# Shaping a minibinder against a YceI-like protein

The target, a lipid/polyisoprenoid-binding YceI-like domain-containing protein from Alphaproteobacteria: MKFRYLLAALPLAAAPLLAAAPATAADWAVDTAKSRLGFSGVQTGAPFQGGFGKWSAEIAFDPAHPEAGHAQVTIDLASARSGDPQRDGALPQTDWFNVKQFPEARFEATGFVAKGGNAYEAPGKLTIRGIAKDVVLPFTLEITGDKAEAKGHLNLVRTGFGVGQGVWATGEWVALDVGVDVDLVATKSGS

The starting binder, 64 residues long: MSDEEEDFYKRVNEILKDIMKETKGMPPEERREAAERVIERYEENGGKIDDRLYNTLMKMAGFI

Backbone model:
Amino acid sequence: MKFRYLLAALPLAAAPLLAAAPATAADWAVDTAKSRLGFSGVQTGAPFQGGFGKWSAEIAFDPAHPEAGHAQVTIDLASARSGDPQRDGALPQTDWFNVKQFPEARFEATGFVAKGGNAYEAPGKLTIRGIAKDVVLPFTLEITGDKAEAKGHLNLVRTGFGVGQGVWATGEWVALDVGVDVDLVATKSGS
Amino acid sequence: MSDEEEDFYKRVNEILKDIMKETKGMPPEERREAAERVIERYEENGGKIDDRLYNTLMKMAGFI
């Protein structure tokens, strides 16, 4: 009686289970110099576009197992530029990004969804100005050898993140609908 | 951001609130002049509007 319990307990619970550290390291190196993380909107009927000059991404993705992938994107909100000095001066301020209190935006995705062909979705959590919301980023992916390019677009309602308060909250001067554009170039790590 | 920049944008937003009230429901071609009247009243009440503040107000209201 005592042999069965002692022997069975040892091999099942023991050392072969792999104290293996999880392979959680990103397996794609993002080239931010060749990539773009952009935004767009409409101010008093005139469209504008801009981008973020400083951001980073950690990406683990295998096309054979997209559901096991993850991404974390961190954006320096003070790096926003739209080519208009007055708009660029306002964006970091309290009524907009409020970078003094919230210096970074963050996108965290787990479990990519294949949509057919080169199309995917990244369900994730987007945090801007300290407000987190669930979003789904649709993107296309092209892989050539060890290089990948992902292109995506996301429509947001900026006031859902508290971006544009007070006089800006009604959409009268700056449209509530804004766009985010992703053109991300990466190389497989270990190449 | 400095406290001076926060104060600047507080002033911008207070004046834009008044511009929004004055221009509400106006034909587009009348809105700039109405905004200028708001700016004039702010100055008549002892406010100071330098070139930076003026340009910021007019740009954010969509007149330049």
């Amino acid at each position: 009686m005592k042999f069965r319990y002692l022997l069975a307990a040892l091999p099942l619970a023991a050392a072969p289970l792999l104290a293996a550290a999880p392979a959680t390291a990103a397996d794609w190196a993002v080239d931010t110099a060749k990539s773009r993380l952009g935004f767009s909107g409409v101010q008093t009927g005139a469209p504008f576009q801009g981008g973020f000059g400083k951001w980073s991404a950690e990406i683990a993705f295998d096309p054979a197992h997209p559901e096991a992938g993850h991404a974390q994107v961190t954006i320096d909100l003070a790096s926003a530029r739209s080519g208009d000095p007055q708009r660029d001066g306002a964006l970091p301020q309290t009524d907009w990004f409020n970078v003094k209190q919230f210096p970074e935006a963050r996108f965290e995705a787990t479990g990519f969804v294949a949509k057919g062909g080169n199309a995917y979705e990244a369900p994730g959590k987007l945090t801007i100005r300290g407000i987190a919301k669930d979003v789904v980023l649709p993107f296309t992916l092209e892989i050539t050898g060890d290089k990948a390019e992902a292109k995506g677009h996301l429509n947001l309602v900026r006031t859902g993140f508290g971006v544009g308060q007070g006089v800006w909250a009604t959409g009268e001067w700056v449209a509530l609908d804004v766009g985010v554009d992703v053109d991300l170039v990466a190389t497989k790590s270990g190449s | 951001m400095s406290d001076e920049e926060e104060d600047f944008y507080k002033r911008v937003n207070e004046i834009l609130k008044d511009i929004m009230k004055e221009t509400k429901g106006m034909p587009p071609e009348e809105r700039r002049e109405a905004a200028e009247r708001v700016i004039e009243r702010y100055e008549e009440n002892g406010g100071k509007i330098d070139d930076r503040l003026y340009n910021t107000l007019m740009k954010m209201a969509g007149f330049i």

On the target, V167, W168 and W173 form a hydrophobic patch beside a more polar stretch running from D84 to D95. The binder's first helix lies across both, while its third helix reaches target Q43, D84, Q86 and the two tryptophans. All structures and outcomes here are computed rather than measured, with each change in binding reflecting how a model rates the variant's interface.

## Step 1: V12S + M20A + K59R

In binder helix 1, V12 has no steady partner and M20 rests on target V167 and W173. In helix 3, K59 contacts target Q43, D84 and Q86. What happens when all three change?

Prediction: The variant ranks better and becomes the working design. The binder shifts: S12 hydrogen-bonds to target Q86, A20 meets all three patch residues, and R59 keeps only the salt bridge to D84. Binder K17 also pairs with target D95. The small alanine may allow a closer fit, though no single substitution can be credited.

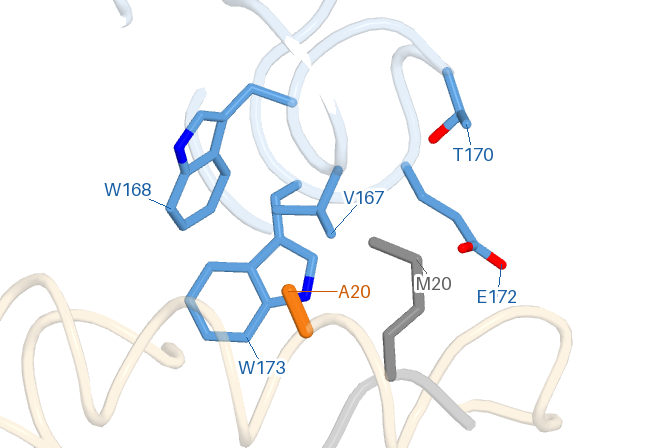
M20A near target V167, W168 and W173, with the old side chain gray, the new one orange and the target's residues blue. The close-ups each come from a single predicted structure, whose polar contacts are dashed; the description keeps to bonds found in a majority of the models.

## Step 2: Y9T + R31K

Binder Y9 lies against target P85, Q86 and G89, while R31 in helix 2 grazes target E172. How do shorter side chains fare?

Prediction: The pair is predicted to strengthen binding and is kept. T9 retains only the G89 contact, and K31 forms a salt bridge with E172. That charge pairing may outweigh the lost aromatic surface.

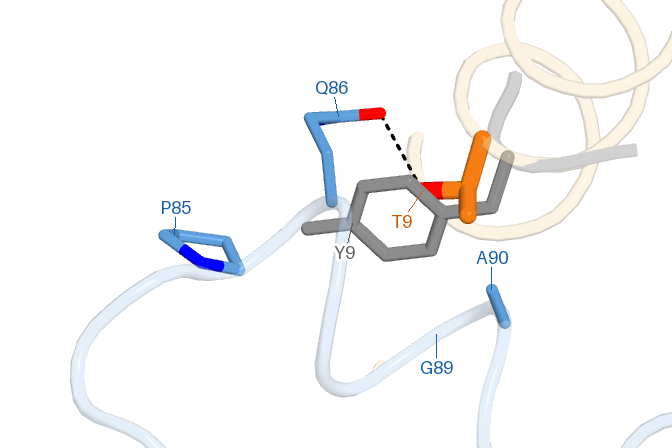
Y9T beside target P85, Q86, G89 and A90.

## Step 3: M60F

M60 in helix 3 touches target Q86 and R87, and its backbone hydrogen-bonds to Q43. Does a ring suit this spot?

Prediction: It ranks far worse, so methionine stays. F60 keeps the backbone bond and reaches target W168, but binder R59 loses its bridge to D84. The rigid ring probably displaces its neighbour.

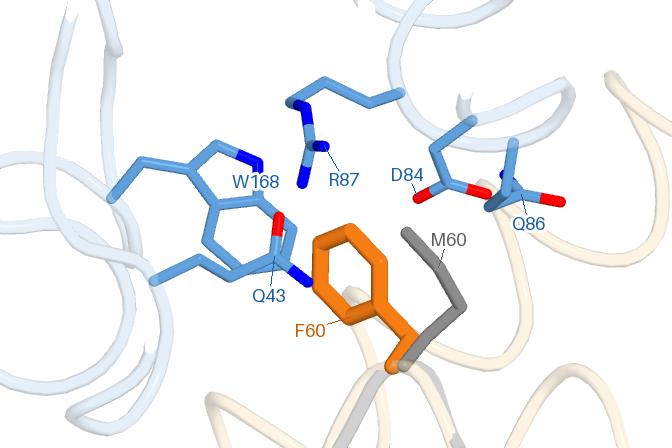
M60F among target Q43, D84, Q86, R87 and W168.

## Step 4: N13Y + A20G + K24Y

N13 in helix 1 skims target Q86, G89 and A90, A20 sits on the hydrophobic patch, and loop residue K24 brushes target T170 and E172. What do two tyrosines and a glycine bring?

Prediction: The set is predicted to be damaging and is dropped. Y13 hydrogen-bonds to target D95, W96 and W168, and Y24 lies on T170 and E172, but G20 hardly reaches the patch. Glycine may cost both packing and helix stability.

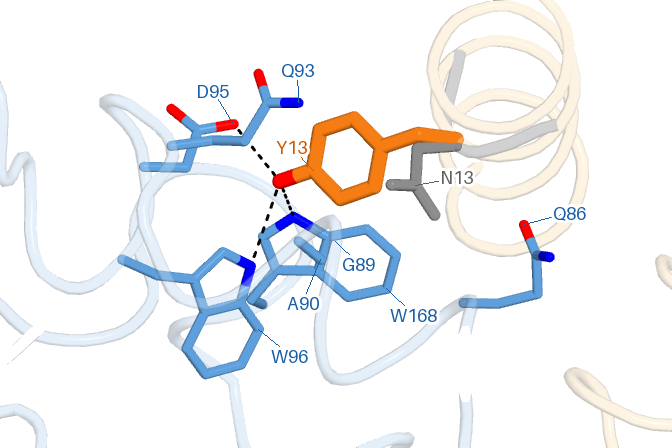
N13Y near target A90, D95, W96 and W168.

## Step 5: K21E + A61M

K21 in helix 1 leans on target V167, and A61 in helix 3 on target W173. What follows from reversing one charge and lengthening the alanine?

Prediction: Together they are predicted to be advantageous, and both join the working design. Each keeps its partner, while binder T23 takes over from L16 and I19 against W173. Flexible methionine plausibly covers more of that ring than alanine can.

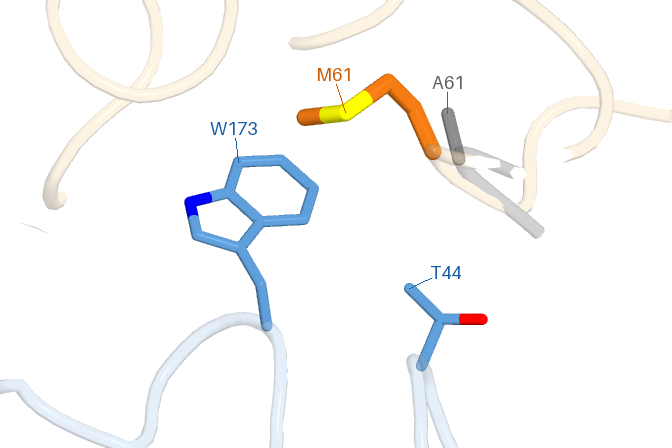
A61M beside target T44 and W173.

## Step 6: K17Q + K31A

Binder K17 pairs with target D95, while K31 pairs with E172 and lies against W173. What if both become neutral?

Prediction: The variant ranks far worse, and both lysines stay. Q17 touches target W168, A31 has no steady partner, and both salt bridges vanish. Lost charge pairing is a likely cause, though the two effects are not separated.

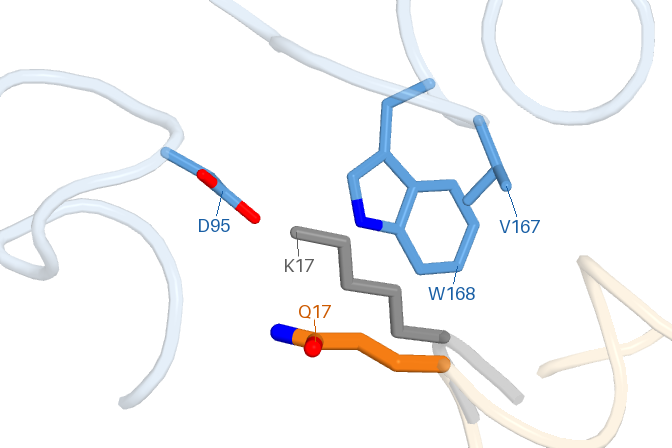
K17Q near target D95, V167 and W168.

## Step 7: M60F

Binder M60 still contacts target Q43, Q86 and R87, but now has M61 next door. How does phenylalanine fare in this setting?

Prediction: It is predicted to weaken binding and is set aside. Again F60 reaches W168 while R59 parts from target D84, supporting the idea that the ring disturbs this pairing.

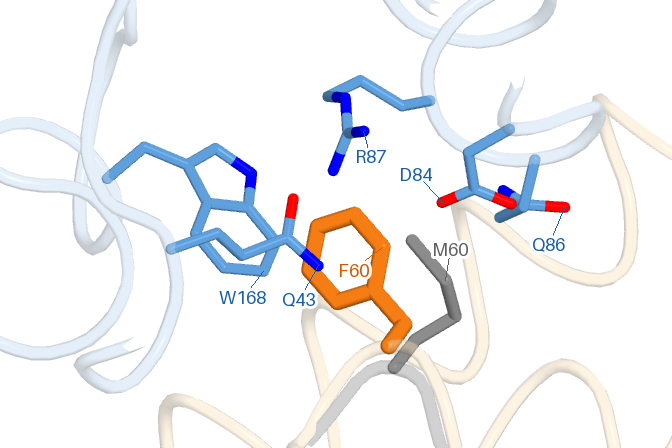
M60F with target Q43, D84, Q86, R87 and W168.

## Step 8: K24R + M26F

In the binder loop after helix 1, K24 rests on target V167 and M26 just reaches E172. What does extra bulk do here?

Prediction: The pair ranks far worse and is discarded. R24 and F26 only graze the target, and binder N13, T23 and M60 lose contacts. A reshaped loop may unsettle the helices.

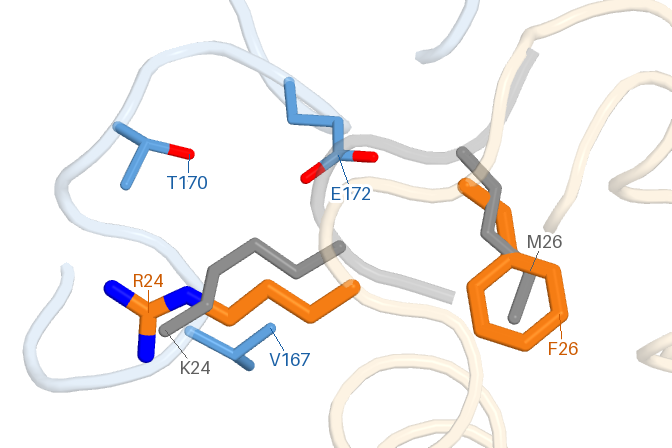
K24R + M26F near target V167, T170 and E172.

## Step 9: A20K

Binder A20 meets target V167, W168 and W173. How does lysine compare?

Prediction: It is predicted to be severely damaging, so alanine remains. No reliable binding position emerges. A long, charged side chain probably fits poorly against this close hydrophobic surface.

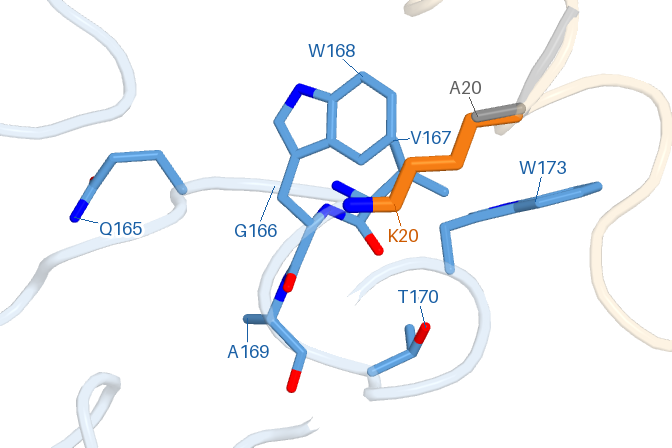
A20K, laid onto the earlier design's pose, near target V167, W168 and W173.

## Step 10: E21D + M61Q

Binder E21 touches target V167, and M61 touches W173. Do a shorter acid and a polar amide suit these partners?

Prediction: The variant ranks worse and is not kept. D21 scarcely reaches V167, and both Q61 and binder K31 come away from W173. Reduced nonpolar contact with the patch is the likely cost.

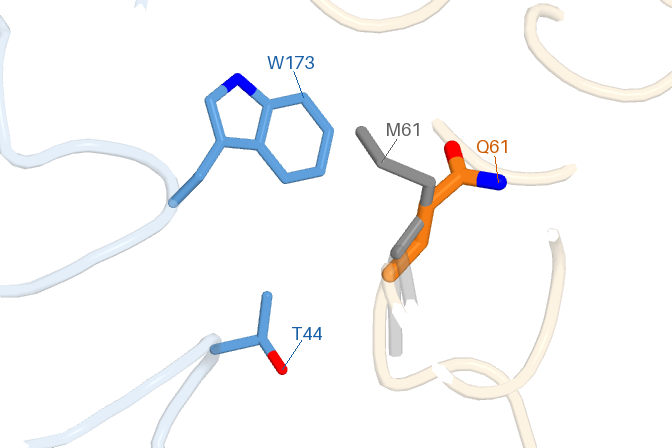
M61Q beside target T44 and W173.

## Step 11: K17W

Binder K17 forms a salt bridge with target D95, close to the hydrophobic patch. What would tryptophan do there?

Prediction: It is predicted to weaken binding greatly, and lysine stays. The variant cannot be placed with confidence, perhaps because the broad ring lacks room between helix and target.

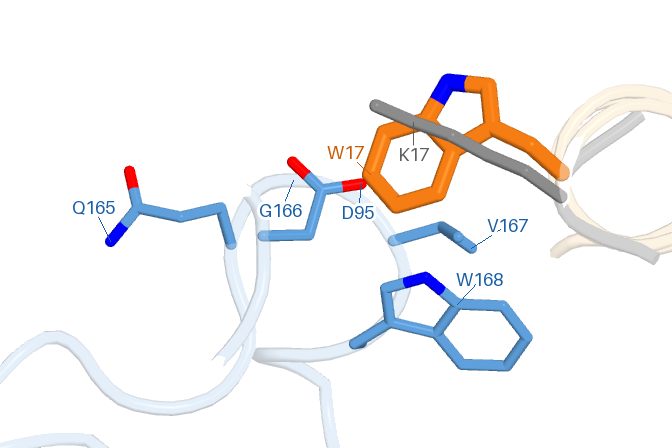
K17W, laid onto the earlier design's pose, near target D95, V167 and W168.

## Step 12: R59N + M61Q

In helix 3, R59 pairs with target D84 and M61 lies on W173. What happens with an amide at each position?

Prediction: This ranks far worse and is dropped. No dependable arrangement of the complex is found. Helix 3 presumably gives up a charged anchor and a hydrophobic one at once.

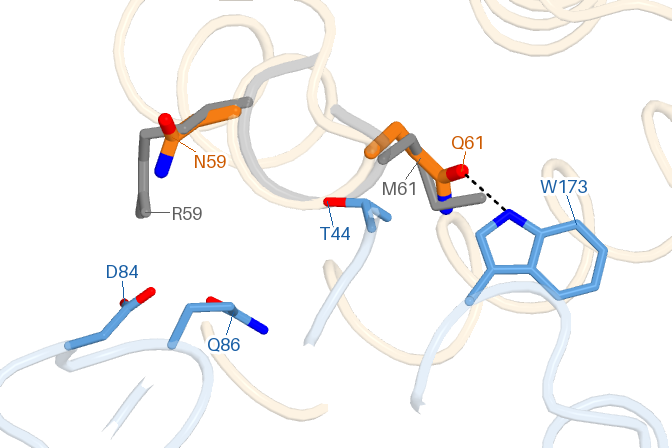
R59N + M61Q near target T44, D84, Q86 and W173.

## Step 13: T23H + K24M

Where helix 1 ends, binder T23 touches target W173 and K24 touches V167. How do histidine and methionine fare at this edge?

Prediction: They are predicted to be damaging and are left out. Both keep their partners and M24 also reaches W173, but binder K31 loses its contact with that ring. The new side chains may crowd it away.

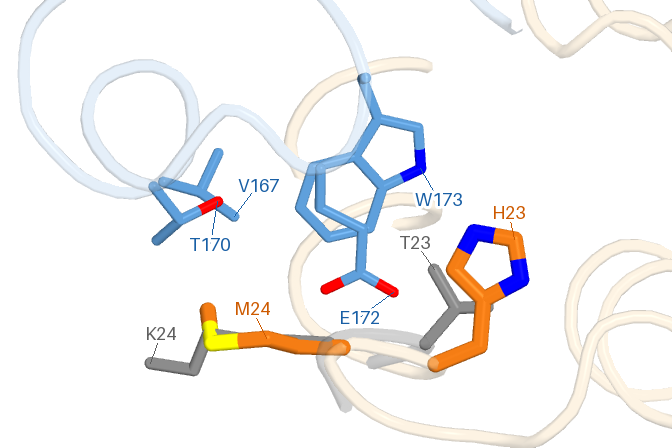
T23H + K24M near target V167, E172 and W173.

## Step 14: N13M + K17E

Binder N13 rests on target A90, and K17 pairs with D95. What comes of a hydrophobic substitution alongside a charge reversal?

Prediction: The pair is predicted to be tolerated, ranking about the same, and the working design is unchanged. E17 sits near the like-charged D95, but both new residues reach target W168. That packing may offset the repulsion, so the D95 bridge appears replaceable.

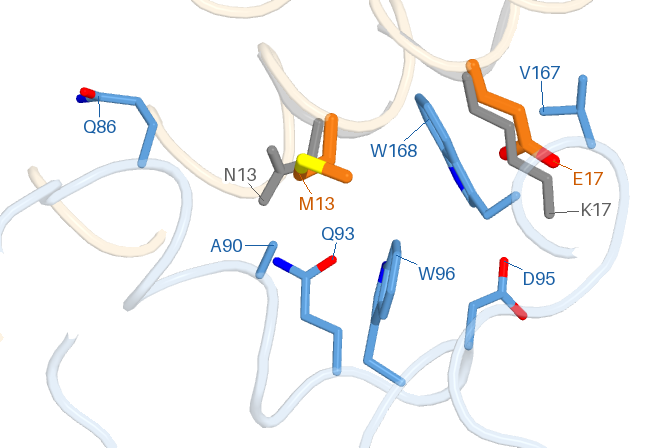
N13M + K17E near target A90, D95 and W168.

## Step 15: K10H + E21Q + R59K

K10 in helix 1 brushes target Q93, E21 leans on target V167, and R59 pairs with target D84. What is the effect of exchanging all three?

Prediction: The variant ranks worse, and none is kept. H10 still only brushes Q93, K59 preserves the bridge, and Q21 loosens from V167. These small contact changes do not clearly explain the result.

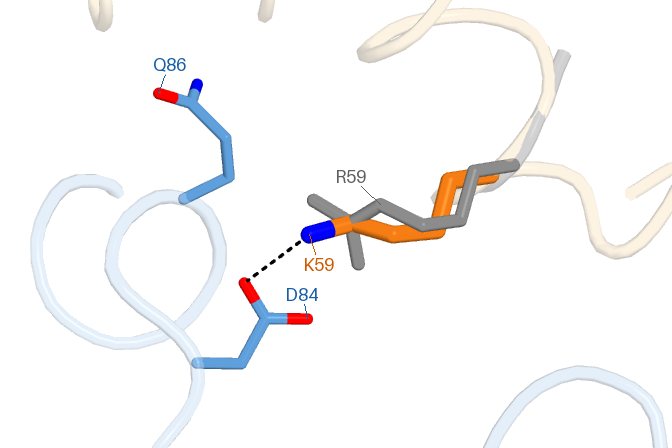
R59K beside target D84 and Q86.

## Step 16: L16I

L16 in helix 1 makes only glancing contact with target W168. Does moving the side chain's branch point matter?

Prediction: Isoleucine is predicted to strengthen binding and enters the working design. I16 and binder K17 now lie against W168, and binder N13 trades its A90 contact for a hydrogen bond to the backbone of target Q86. The new shape seems to seat the helix better.

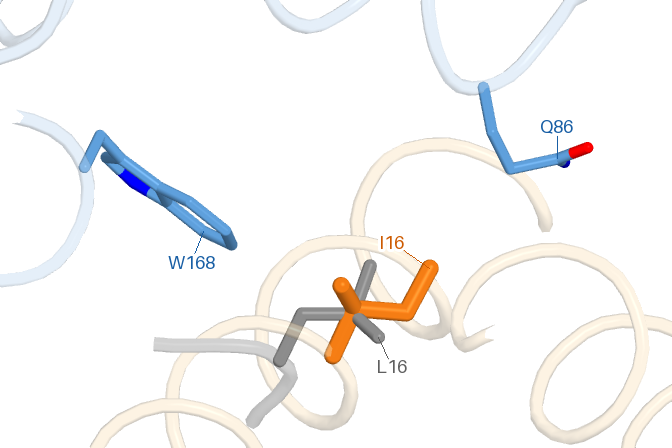
L16I near target Q86 and W168.

## Step 17: M61Y

Binder M61 lies against target W173. How does an aromatic partner for that tryptophan compare?

Prediction: Tyrosine ranks worse, so methionine stays. Y61 still touches W173, and the contacts offer no clear explanation. Methionine may simply adapt better to the space.

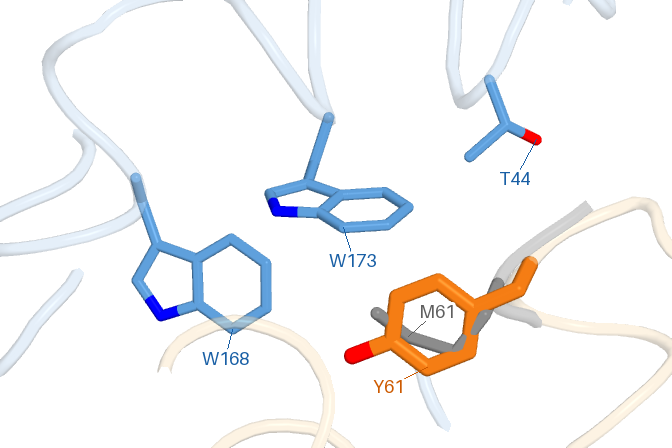
M61Y near target T44, W168 and W173.

## The resulting design and what this target favors

The best design carries Y9T + V12S + L16I + M20A + K21E + R31K + K59R + A61M. It ranks far better than the start, and its interface is predicted with confidence.

Its sequence: MSDEEEDFTKRSNEIIKDIAEETKGMPPEEKREAAERVIERYEENGGKIDDRLYNTLMRMMGFI

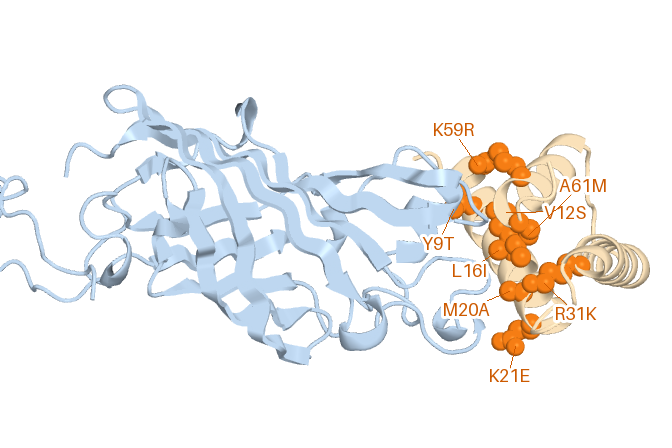
The whole final complex, with the target pale blue, the binder pale orange and side chains that differ from the start as orange spheres.

The predictions favor a closely fitted nonpolar surface over target V167, W168 and W173: alanine at binder position 20, isoleucine at 16 and methionine at 61, with E21 long enough to reach V167. Around it, they favor positive binder residues facing target acids, with K31 at E172, R59 at D84 and, less strictly, K17 at D95. Small polar side chains at 12 and 13 hydrogen-bond to target Q86, and a flexible methionine at 60 fits beside them while its backbone bonds to Q43. Of the retained substitutions, only L16I is tested alone.

The predictions disfavor lysine at binder position 20 and aromatic rings at 17, 60 and 61. On the less direct evidence of combined substitutions, they also disfavor glycine at 20, glutamine at 61, remodelling positions 23, 24 and 26, and removing the positive charge at 31 or 59.